# Redesigning a three-helix grip on an ADF-H domain, one round of swaps at a time

The target here is an ADF-H domain-containing protein from *Capsaspora owczarzaki*. This fold is best known from actin-binding proteins such as cofilin. The binder is a 76-residue minibinder. Starting from one design, we follow rounds of swaps, each made on the best version so far, which I'll call the parent. Every structure and every outcome below comes from computer models; nothing has been tested at the bench.

Target: MHFSPECLALFNNMQRGKANHRFVIFAMNDQGCVDISQLGSATAEFDEFISALPENKPRYALYNVQYNAQDTSSRVLVVRHKLIFVQWIPESSTGKDKMYYAMNAPGVRLAGPSTNTCVQACSIGDLDLETITKAAARFEADKLVA

Starting binder: MSIDEYVRAFRREFKGTEESGEIIELFREVLRRMEEMGFSDEELEQFSRQTYYIYVVYGADAAKRYLKRILRYFIN

Co-folded model of the target and the binder:
């Protein structure tokens, strides 16, 4: 699996906490090389991320889920940030595209920064922020606060 | 390399369990579909190596889930 230099630099920066994107979307080119398709700003919202996913083409993405939590020991309210991996393989994509993205998803996730959870989505209905946030928060000692 | 040759190479890494039999048949079916779709030998080999890596590193259940997920895109 090949990654563009820009993609590898971004992965490294995200691992070291030097990147401040709410989401990043990746696409494979015709030669099977993964490259950055779109960057979300630090203030991008979930609906902006959803709107960036093509209806008929697969993508990989990293999304920074932010949620309010209360530390059970100190009871302090904090904002938590959890990076999740999204496998977007829409039903209307071609069979070859579906195969390429499905077979390579584990390798792409492993090459990128550590992610709390993987979401596999075939339609916008599979991308529910509340459900994703609960999944991202489930292994923390603190309490998810609305 | 033929599909049977990929299957034989992958089978050498199993301990001959009932679960490994299912994984082998799923692996063969994905390879068959890839060949029908015009994937190159290099792409078939890449898929085979990925499946082997998942099996060895994450175990038989992970490999089975990976193969079943791929096939789901072609059955529906």
């Amino acid at each position: 699996m090949h990654f563009s230099p820009e993609c590898l630099a971004l992965f490294n920066n995200m691992q070291r906490g030097k990147a401040n994107h709410r989401f990043v979307i990746f696409a494979m080119n015709d030669q099977g090389c993964v490259d950055i398709s779109q960057l979300g700003s630090a203030t991008a919202e979930f609906d902006e991320f959803i709107s960036a996913l093509p209806e008929n083409k697969p993508r990989y993405a990293l999304y920074n889920v932010q949620y309010n939590a209360q530390d059970t020991s100190s009871r302090v309210l904090v904002v938590r940030h959890k990076l999740i991996f999204v496998q977007w393989i829409p039903e209307s994509s071609t069979g070859k595209d579906k195969m390429y993205y499905a077979m390579n998803a584990p390798g792409v996730r492993l090459a990128g920064p550590s992610t709390n959870t993987c979401v596999q989505a075939c339609s916008i209905g599979d991308l529910d922020l509340e459900t994703i946030t609960k999944a991202a928060a489930r292994f923390e000692a603190d309490k998810l606060v609305a | 390399m033929s599909i049977d040759e990929y299957v034989r190479a992958f089978r050498r890494e199993f301990k001959g369990t009932e679960e490994s039999g299912e994984i082998i048949e799923l692996f063969r079916e994905v390879l068959r579909r890839m060949e029908e779709m015009g994937f190159s030998d290099e792409e078939l080999e890449q898929f085979s190596r990925q499946t082997y890596y998942i099996y060895v590193v994450y175990g038989a259940d992970a490999a089975k889930r990976y193969l079943k997920r791929i096939l789901r895109y072609f059955i529906n």

## The site

The binder mostly meets one stretch of the target, from Gly95 to Leu110, which is largely helical. Met99, Tyr100, Ala102, Met103, Pro106 and Leu110 offer hydrophobic or aromatic surface, while Lys96, Lys98 and Arg109 bring positive charge.

Three binder helices and a loop face this stretch. From helix 2, Met34 rests on target Met99 and Met37 on Gly95. In the loop that follows, Phe39 covers Lys96, Met99 and Tyr100. Helix 3 supplies Glu43, hydrogen-bonded to Tyr100, then Gln46, Phe47, Tyr53 and Ile54 further along. Helix 4 adds Tyr66, Arg69, Ile70, Tyr73 and Phe74.

## Met37Asn, Tyr66Lys and Phe74Leu

Predicted affinity class for Met37Asn, Tyr66Lys and Phe74Leu together: compromised. The parent stayed as it was.

In the parent, Met37 sat against target Gly95 and Phe74 against Met99. Tyr66 did more, packing on Met103 and Pro106 and hydrogen-bonding to the backbone of Met103. The model gave no trustworthy placement for this mutant, so its new contacts can't be read. One plausible cost is polarity, since Asn37 replaces a hydrophobic side chain with a polar one, but the three swaps can't be separated.

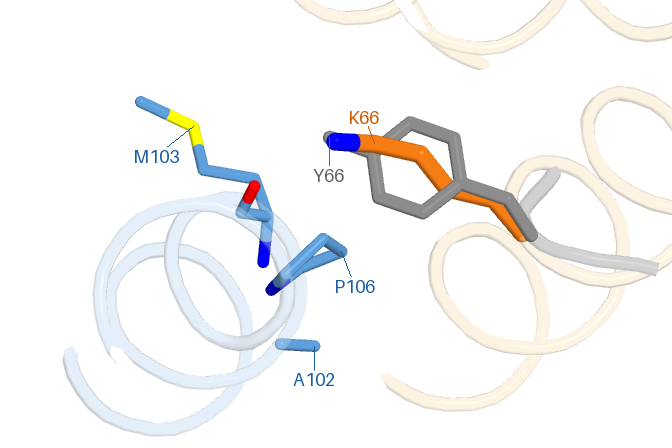
Tyr66Lys laid onto the parent's pose, near target Ala102, Met103 and Pro106; the old side chain is gray, the new one orange and the target blue. In every panel, a dashed line is a polar contact in that particular model; the description keeps to bonds found in a majority of the models.

## Phe39Arg, Glu43Leu and Tyr66Ala

Set against the parent, the mutant with Phe39Arg, Glu43Leu and Tyr66Ala was predicted to be a much weaker binder of the target. None of the three was carried forward.

Phe39 had covered target Lys96, Met99 and Tyr100, Glu43 had packed on and hydrogen-bonded to Tyr100, and Tyr66 had held Met103 and Pro106. Again the modelled pose was too uncertain to show what replaced those contacts. Arg39 probably suits the site poorly, because it puts a positive charge where an aromatic ring had lain beside target Lys96. How much each swap contributed is unknown.

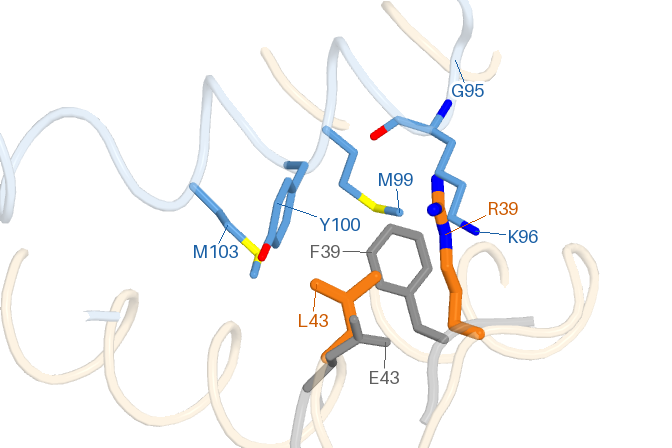
Phe39Arg and Glu43Leu, with target Gly95, Lys96, Met99, Tyr100 and Met103.

## Glu43Lys and Tyr66Arg

The predicted outcome of Glu43Lys with Tyr66Arg was a large loss in binding to the target, and the parent was kept.

These swaps hit two anchors: Glu43 on target Tyr100, and Tyr66 on Met103 and Pro106. Both new side chains are long and positively charged. The target already carries Lys96, Lys98 and Arg109 in this region, so added positive charge may be unwelcome. That remains an inference, as the mutant had no reliable pose and the two swaps came as a pair.

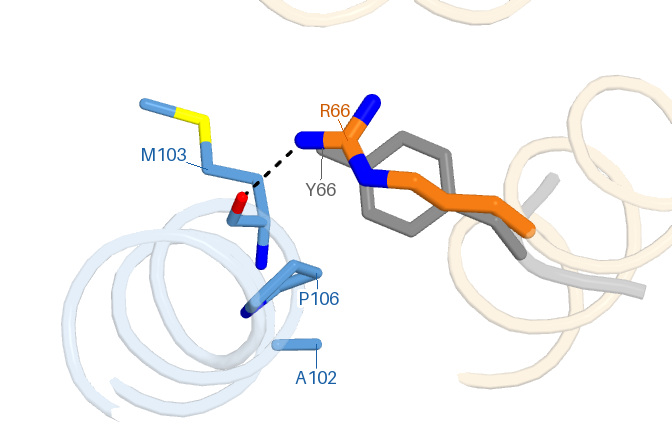
Tyr66Arg, with target Ala102, Met103 and Pro106.

## Phe39Trp, Ile54Thr and Tyr58Arg

With Phe39Trp, Ile54Thr and Tyr58Arg made in this binder, predicted binding to the target went down. The parent held its place.

This time the new contacts were visible. Trp39 kept Phe39's hold on target Lys96, Met99 and Tyr100, and reached Met103 as well. Elsewhere things were less tidy. Thr54 made only slight contact with Pro106, where Ile54 had packed, and Arg58 came close to target Arg109. Met34 moved from Met99 to Met103, Met37 left Gly95, and Phe47 let go of Met99. Gln50 did gain a hydrogen bond to the backbone of Gly107. Like charges at Arg58 and Arg109 probably repel, which may be part of the cost.

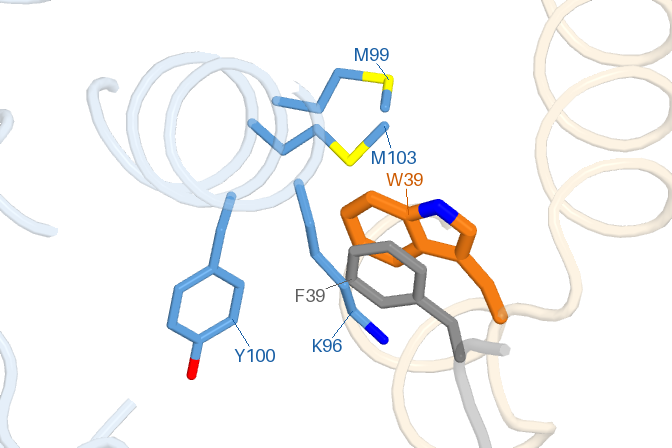
Phe39Trp, with target Lys96, Met99, Tyr100 and Met103.

## Phe39Leu, Phe47Ile and Ile54Pro

The mutant carrying Phe39Leu, Phe47Ile and Ile54Pro had a predicted affinity far below the parent's. All three swaps were dropped.

The parent's Phe39 lay over target Lys96, Met99 and Tyr100, Phe47 over Met99 and Met103, and Ile54 against Pro106. No dependable pose emerged for the mutant. Leu39 and Ile47 stay hydrophobic, but each is smaller than phenylalanine and lacks its ring. Pro54 is the more drastic change, since proline inside a helix tends to disturb it, and that may have mattered here.

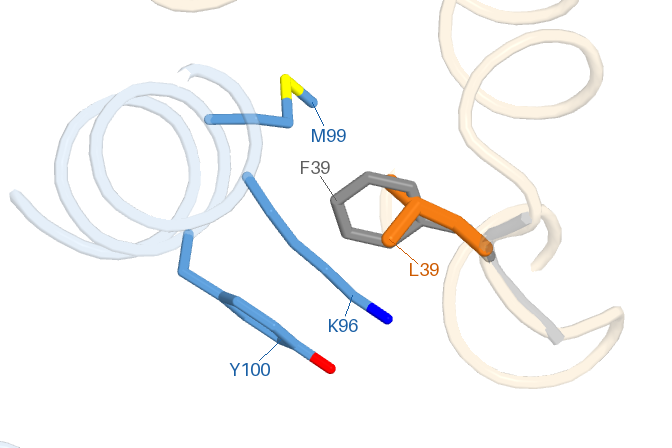
Phe39Leu laid onto the parent's pose, with target Lys96, Met99 and Tyr100.

## Glu43Gln and Arg72Trp

Glu43Gln with Arg72Trp, judged against the target, gave a predicted gain in affinity. Both swaps were carried into a new parent.

Gln43 still packed on target Tyr100, though without the hydrogen bond Glu43 had made. Arg72, on helix 4, had no steady target contact, whereas Trp72 lay against Cys122. Around them the methionines shifted: Met34 moved from Met99 to Met103, Met37 took up Met99, and Arg33 joined it there. Phe39 and Phe47 both lost contact with Met99. Trp72's broad aromatic surface may have helped, but nothing here separates it from Gln43.

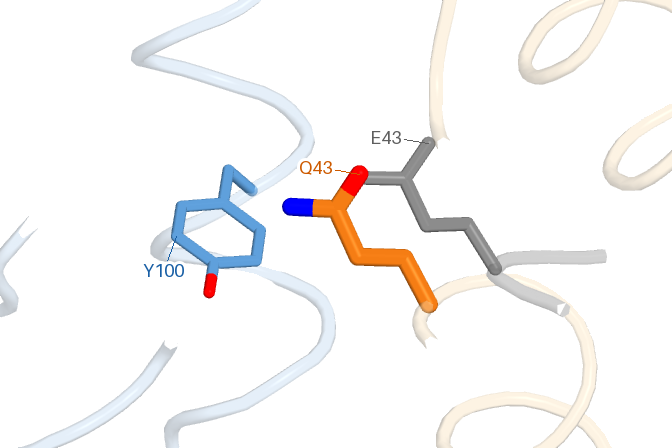
Glu43Gln, beside target Tyr100.

## Phe39Gln, Gln46Met and Tyr73Phe

Predicted affinity class for Phe39Gln, Gln46Met and Tyr73Phe: severely compromised. The parent was retained.

In this parent, Phe39 packed on target Lys96 and Tyr100, and Gln46 only grazed Met1 and Asn104. Tyr73 was busier, hydrogen-bonded to Gln87 and packed on Ile89, Lys98, Ala102 and Cys122. With no credible pose for the mutant, the changes can't be followed contact by contact. Gln39 swaps an aromatic side chain for a polar one, a likely handicap against Tyr100, though the blame can't be assigned to it alone.

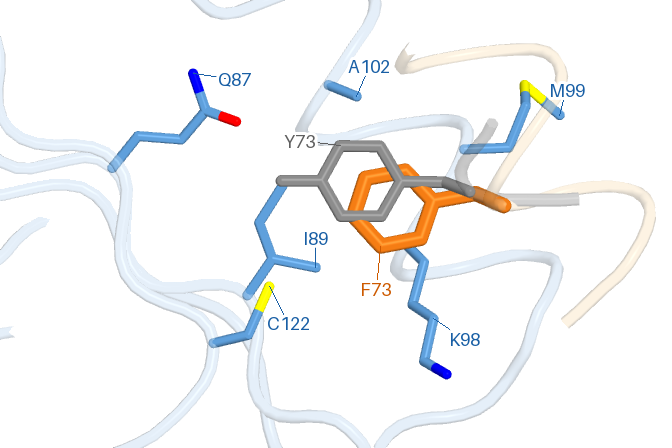
Tyr73Phe, with target Gln87, Ile89, Lys98, Met99, Ala102 and Cys122.

## Gln43Leu, Gln46Met and Tyr53Trp

Compared with the parent, the mutant with Gln43Leu, Gln46Met and Tyr53Trp was modelled as a weaker binder of the target. No swap was kept.

Leu43 still packed on target Tyr100, and Trp53 still packed on Leu110, as Tyr53 had. Met46 made only slight contact with Tyr100, Met103 and Asn104, much as Gln46 had barely met Met1 and Asn104. The one clear loss was Arg33's contact with Met99. So little changed that the contacts don't really explain the drop.

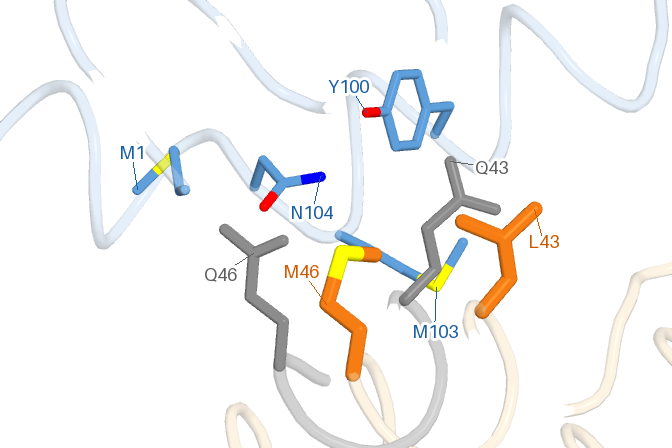
Gln43Leu and Gln46Met, with target Met1, Tyr100, Met103 and Asn104.

## Gly38Trp, Ile70Tyr and Tyr73Met

The predicted outcome of Gly38Trp, Ile70Tyr and Tyr73Met was a heavy loss of binding to the target. The parent carried on unchanged.

Gly38, in the loop before helix 3, had just brushed target Lys96. Ile70 sat in the middle of things, against Met99, Ala102 and Met103, and Tyr73 held its hydrogen bond to Gln87 along with its packing. The mutant's pose could not be trusted. Size is a reasonable suspect: Trp38 is vastly larger than glycine, and Tyr70 is bulkier than isoleucine.

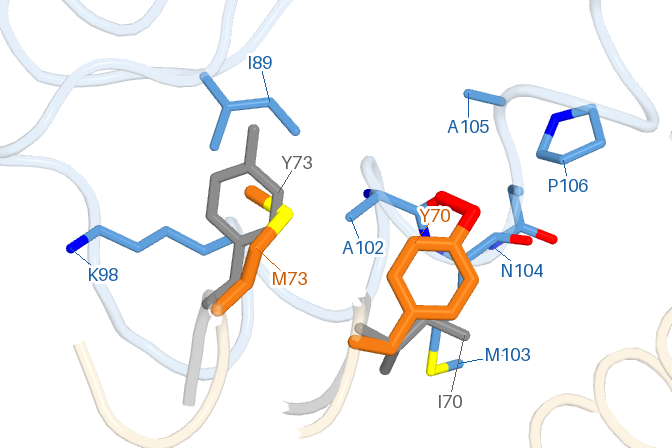
Ile70Tyr and Tyr73Met, with target Ile89, Lys98, Ala102, Met103, Asn104, Ala105 and Pro106.

## Phe39Glu, Gln50Arg and Arg69Gln

With Phe39Glu, Gln50Arg and Arg69Gln in this binder, predicted binding to the target fell sharply. The parent stood.

Phe39 had packed on target Lys96 and Tyr100, and Arg69 on Gln120. Gln50 had made only light contact with Met103, Pro106 and Gly107. The model could not settle on a pose for the mutant. Glu39 might have been expected to appeal to Lys96 by opposite charge, but any such benefit was evidently not enough. Losing the hydrophobic ring is a likely part of the cost.

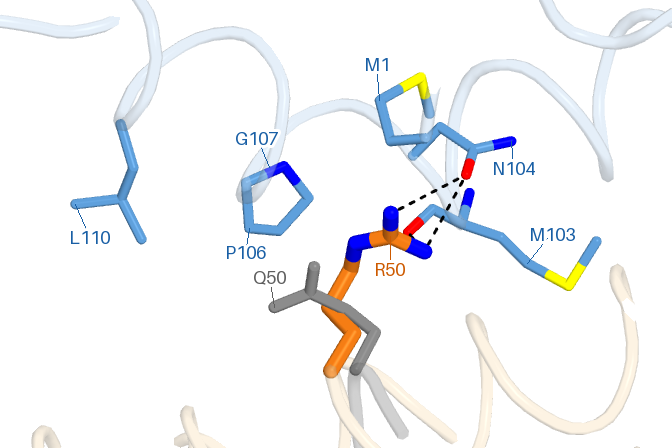
Gln50Arg, with target Met1, Met103, Asn104, Pro106, Gly107 and Leu110.

## Phe39Pro and Tyr53Met

The mutant with Phe39Pro and Tyr53Met had a computed affinity far lower than the parent's, and neither swap survived.

Here the contacts could be read. Pro39 retained only a faint touch on target Tyr100 and lost Lys96. Met53 did well locally, keeping Leu110 and adding Pro106. Meanwhile Arg33 and Ile70 both came away from Met99. Proline is smaller than phenylalanine and has no aromatic ring, which probably explains the thin contact at 39. Met53's extra packing did not make up the difference.

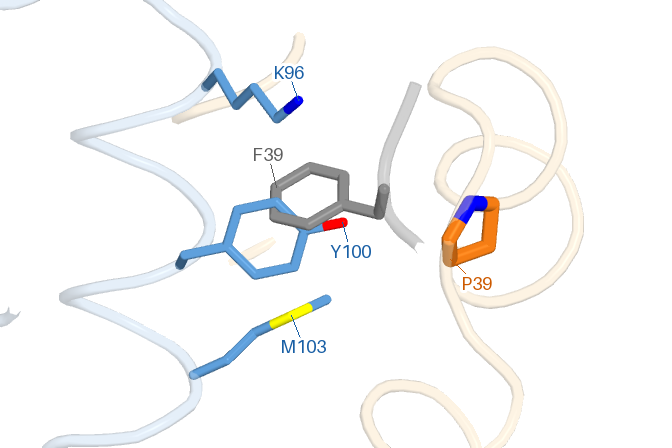
Phe39Pro, with target Lys96, Tyr100 and Met103.

## Gln43Asp and Arg69Val

Gln43Asp with Arg69Val, judged against the target, gave a predicted loss in affinity. The parent remained.

Gln43 had packed on target Tyr100 and Arg69 on Gln120. Asp43 and Val69 each made only marginal contact with those same residues, and Arg33 lost Met99. Both new side chains are shorter than the ones they replaced, so reach is the likely problem, though the pair doesn't show which loss mattered more.

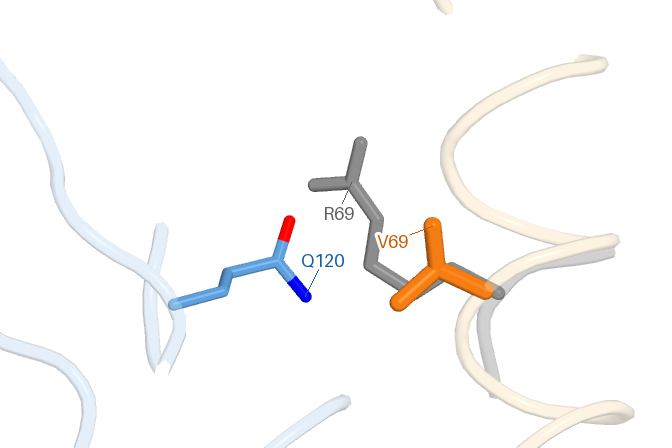
Arg69Val, beside target Gln120.

## Ile54Val, Ile70Leu and Phe74Leu

Predicted affinity class for Ile54Val, Ile70Leu and Phe74Leu: improved. All three swaps went into the new parent.

Every changed residue kept its partners. Val54 packed on target Pro106, Leu70 on Met99, Ala102 and Met103, and Leu74 on Met99. Nearby, Met34 and Phe39 gained Met99, and the backbone of Gly38 hydrogen-bonded to Lys96. Arg33 lost Met99, and Met37 lost both Gly95 and Met99. Exchanging one hydrophobic side chain for another seems to have preserved the packing while the surroundings resettled. The three swaps share the credit.

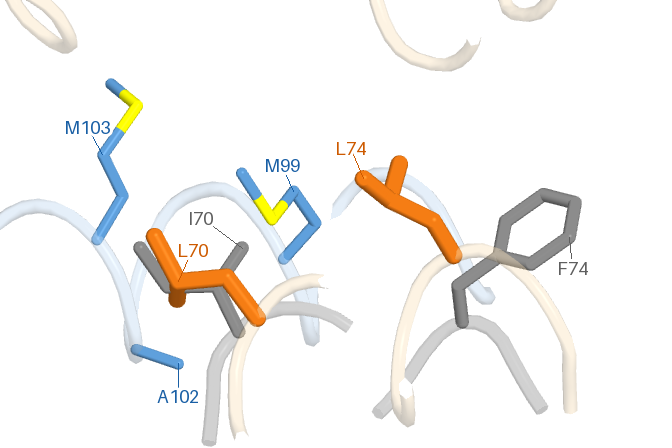
Ile70Leu and Phe74Leu, with target Met99, Ala102 and Met103.

## Gln46Gly, Tyr66Leu and Leu74Phe

Set against the new parent, the mutant with Gln46Gly, Tyr66Leu and Leu74Phe was predicted to be a far weaker binder of the target. The parent was kept.

Gln46 had by now formed a hydrogen bond to target Tyr100; Gly46 had no steady contact at all. Tyr66 had packed on Met103 and Pro106 and hydrogen-bonded to the backbone of Met103, while Leu66 barely met Ala102. Phe74 still packed on Met99, and Met37 regained Gly95. The loss of two polar side chains, and their hydrogen bonds, is a likely contributor.

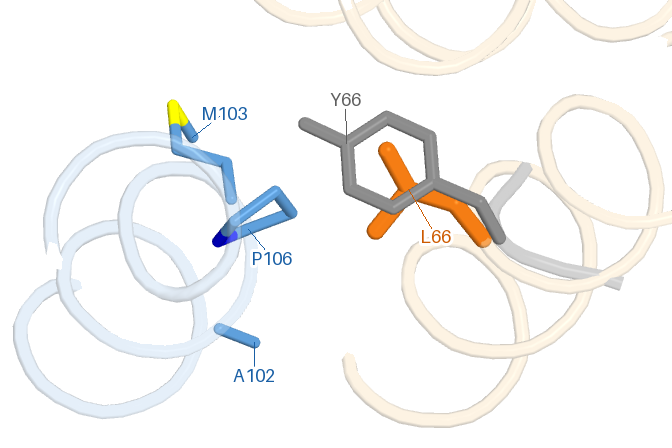
Tyr66Leu, with target Ala102, Met103 and Pro106.

## Met37Tyr and Tyr73Trp

The predicted outcome of Met37Tyr with Tyr73Trp was a large loss of binding to the target, so the parent stayed.

On contacts alone, this is surprising. Tyr37 kept Met37's packing on target Lys96 and added Gly95. Trp73 kept Ile89, Lys98 and Ala102 and added Cys122. Nothing visible was given up, so the contacts don't account for the result. It's a useful reminder that more touching is not the same as better predicted binding.

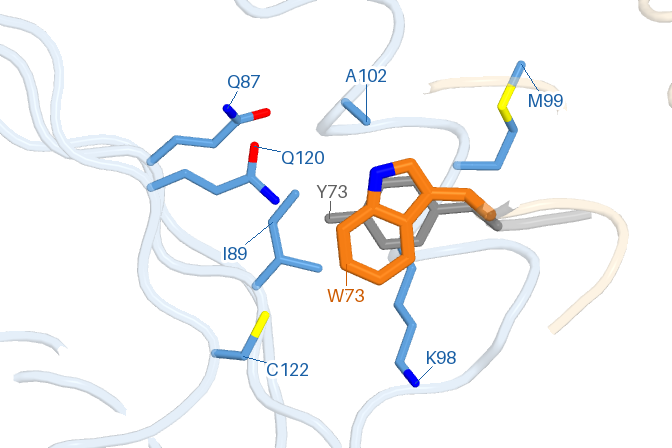
Tyr73Trp, with target Gln87, Ile89, Lys98, Met99, Ala102, Gln120 and Cys122.

## Asp41Pro, Gln50Asn and Tyr53Ile

With Asp41Pro, Gln50Asn and Tyr53Ile made in this binder, predicted binding to the target went up. The three swaps became part of the parent.

Position 41, at the start of helix 3, had no steady target contact before or after. Gln50 had hydrogen-bonded to the backbone of target Gly107. Asn50 kept that bond, added one to Asn104, and packed on Met103 and Asn104. Ile53 held on to Pro106 and Leu110, just as Tyr53 had. On the debit side, Phe39 lost Tyr100 and Tyr73 lost Ile89. Asn50's extra polar contact is an attractive explanation, but it was not tried alone.

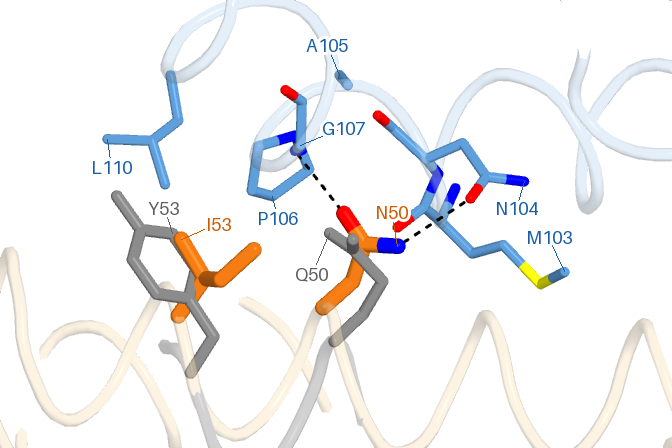
Gln50Asn and Tyr53Ile, with target Met103, Asn104, Ala105, Pro106, Gly107 and Leu110.

## Phe39Leu, Glu42Arg and Leu74Ile

The mutant carrying Phe39Leu, Glu42Arg and Leu74Ile had a predicted affinity below the parent's. None of its swaps was kept.

Leu39 stayed on target Met99 but lost Lys96, in keeping with its smaller size. Glu42 had barely met Gln31, and Arg42 found nothing steady. Ile74 still packed on Met99. Losses spread further: Gln43 came off Tyr100, Gln46 lost its hydrogen bond there, and Leu70 left Met99. Tyr73 regained Ile89, which evidently did not compensate.

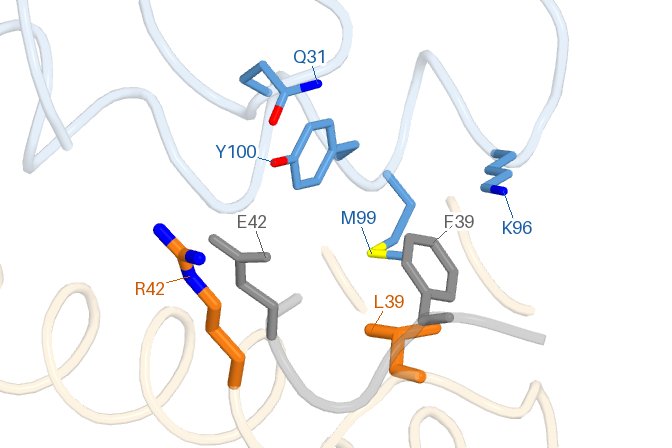
Phe39Leu and Glu42Arg, with target Gln31, Lys96, Met99 and Tyr100.

## Gln46Met and Tyr66Lys

Gln46Met with Tyr66Lys, judged against the target, gave about the same predicted affinity as the parent. With no clear gain, the parent was left alone.

Met46 gave up Gln46's hydrogen bond to target Tyr100 but packed on Gln31, Gly32, Tyr100 and Asn104. Lys66 lost Tyr66's packing on Met103 and Pro106, and exchanged its hydrogen bond to the backbone of Met103 for one to the backbone of Ala102. Phe39 regained Tyr100, and Gln43 hydrogen-bonded to the backbone of Asp30. The hydrophobic gains at 46 may have offset the losses at 66.

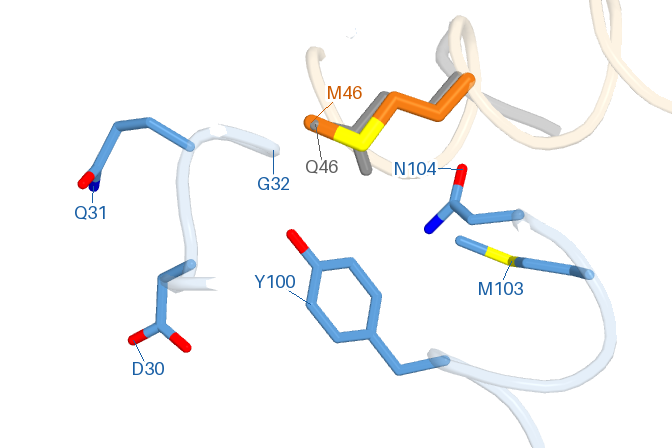
Gln46Met, with target Asp30, Gln31, Gly32, Tyr100, Met103 and Asn104.

## The design that came out ahead

The overall best is the parent that gained Asp41Pro, Gln50Asn and Tyr53Ile, on top of Glu43Gln, Arg72Trp, Ile54Val, Ile70Leu and Phe74Leu. It is predicted to bind far better than the starting design, with a confidently modelled interface.

Final binder: MSIDEYVRAFRREFKGTEESGEIIELFREVLRRMEEMGFSPEQLEQFSRNTYIVYVVYGADAAKRYLKRLLWYLIN

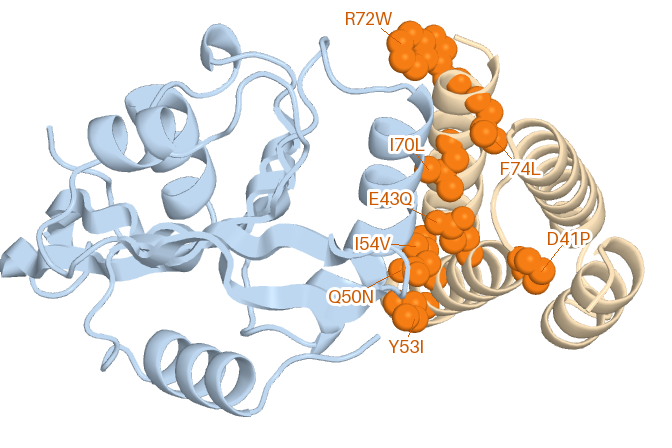
The whole final complex, with the target in pale blue, the binder in pale orange, and side chains that differ from the start as orange spheres.

## What this target wants from a binder

The predictions favor a hydrophobic core aimed at target Met99, Ala102, Met103, Pro106 and Leu110. In the final design, Met34, Phe39, Leu70 and Leu74 cover Met99, while Ile53 and Val54 sit on Pro106. Compact aliphatic side chains did well at 53, 54, 70 and 74, although each arrived in a group.

Position 39 looks best left as phenylalanine. Arginine, tryptophan, leucine, glutamine, glutamate and proline all appeared there in losing mutants, always with companions. Tyr73 has a similar record: phenylalanine, methionine and tryptophan each came with a large predicted loss.

Around that core, the predictions favor neutral polar side chains that can pack and hydrogen-bond. Gln43 suits Tyr100 better than the leucine, lysine or aspartate mutants did, and Asn50 serves Asn104 and Gly107. Arg69 is worth keeping for Gln120. Tyr66 is a sound choice, though lysine was tolerated there once, alongside Met46.

What to avoid is extra positive charge near Lys96, Lys98 and Arg109, proline in the middle of helix 3, and large side chains added merely for more contact. These remain tentative lessons, because every mutant combined at least two swaps. Testing the swaps singly would be the best way to sharpen them.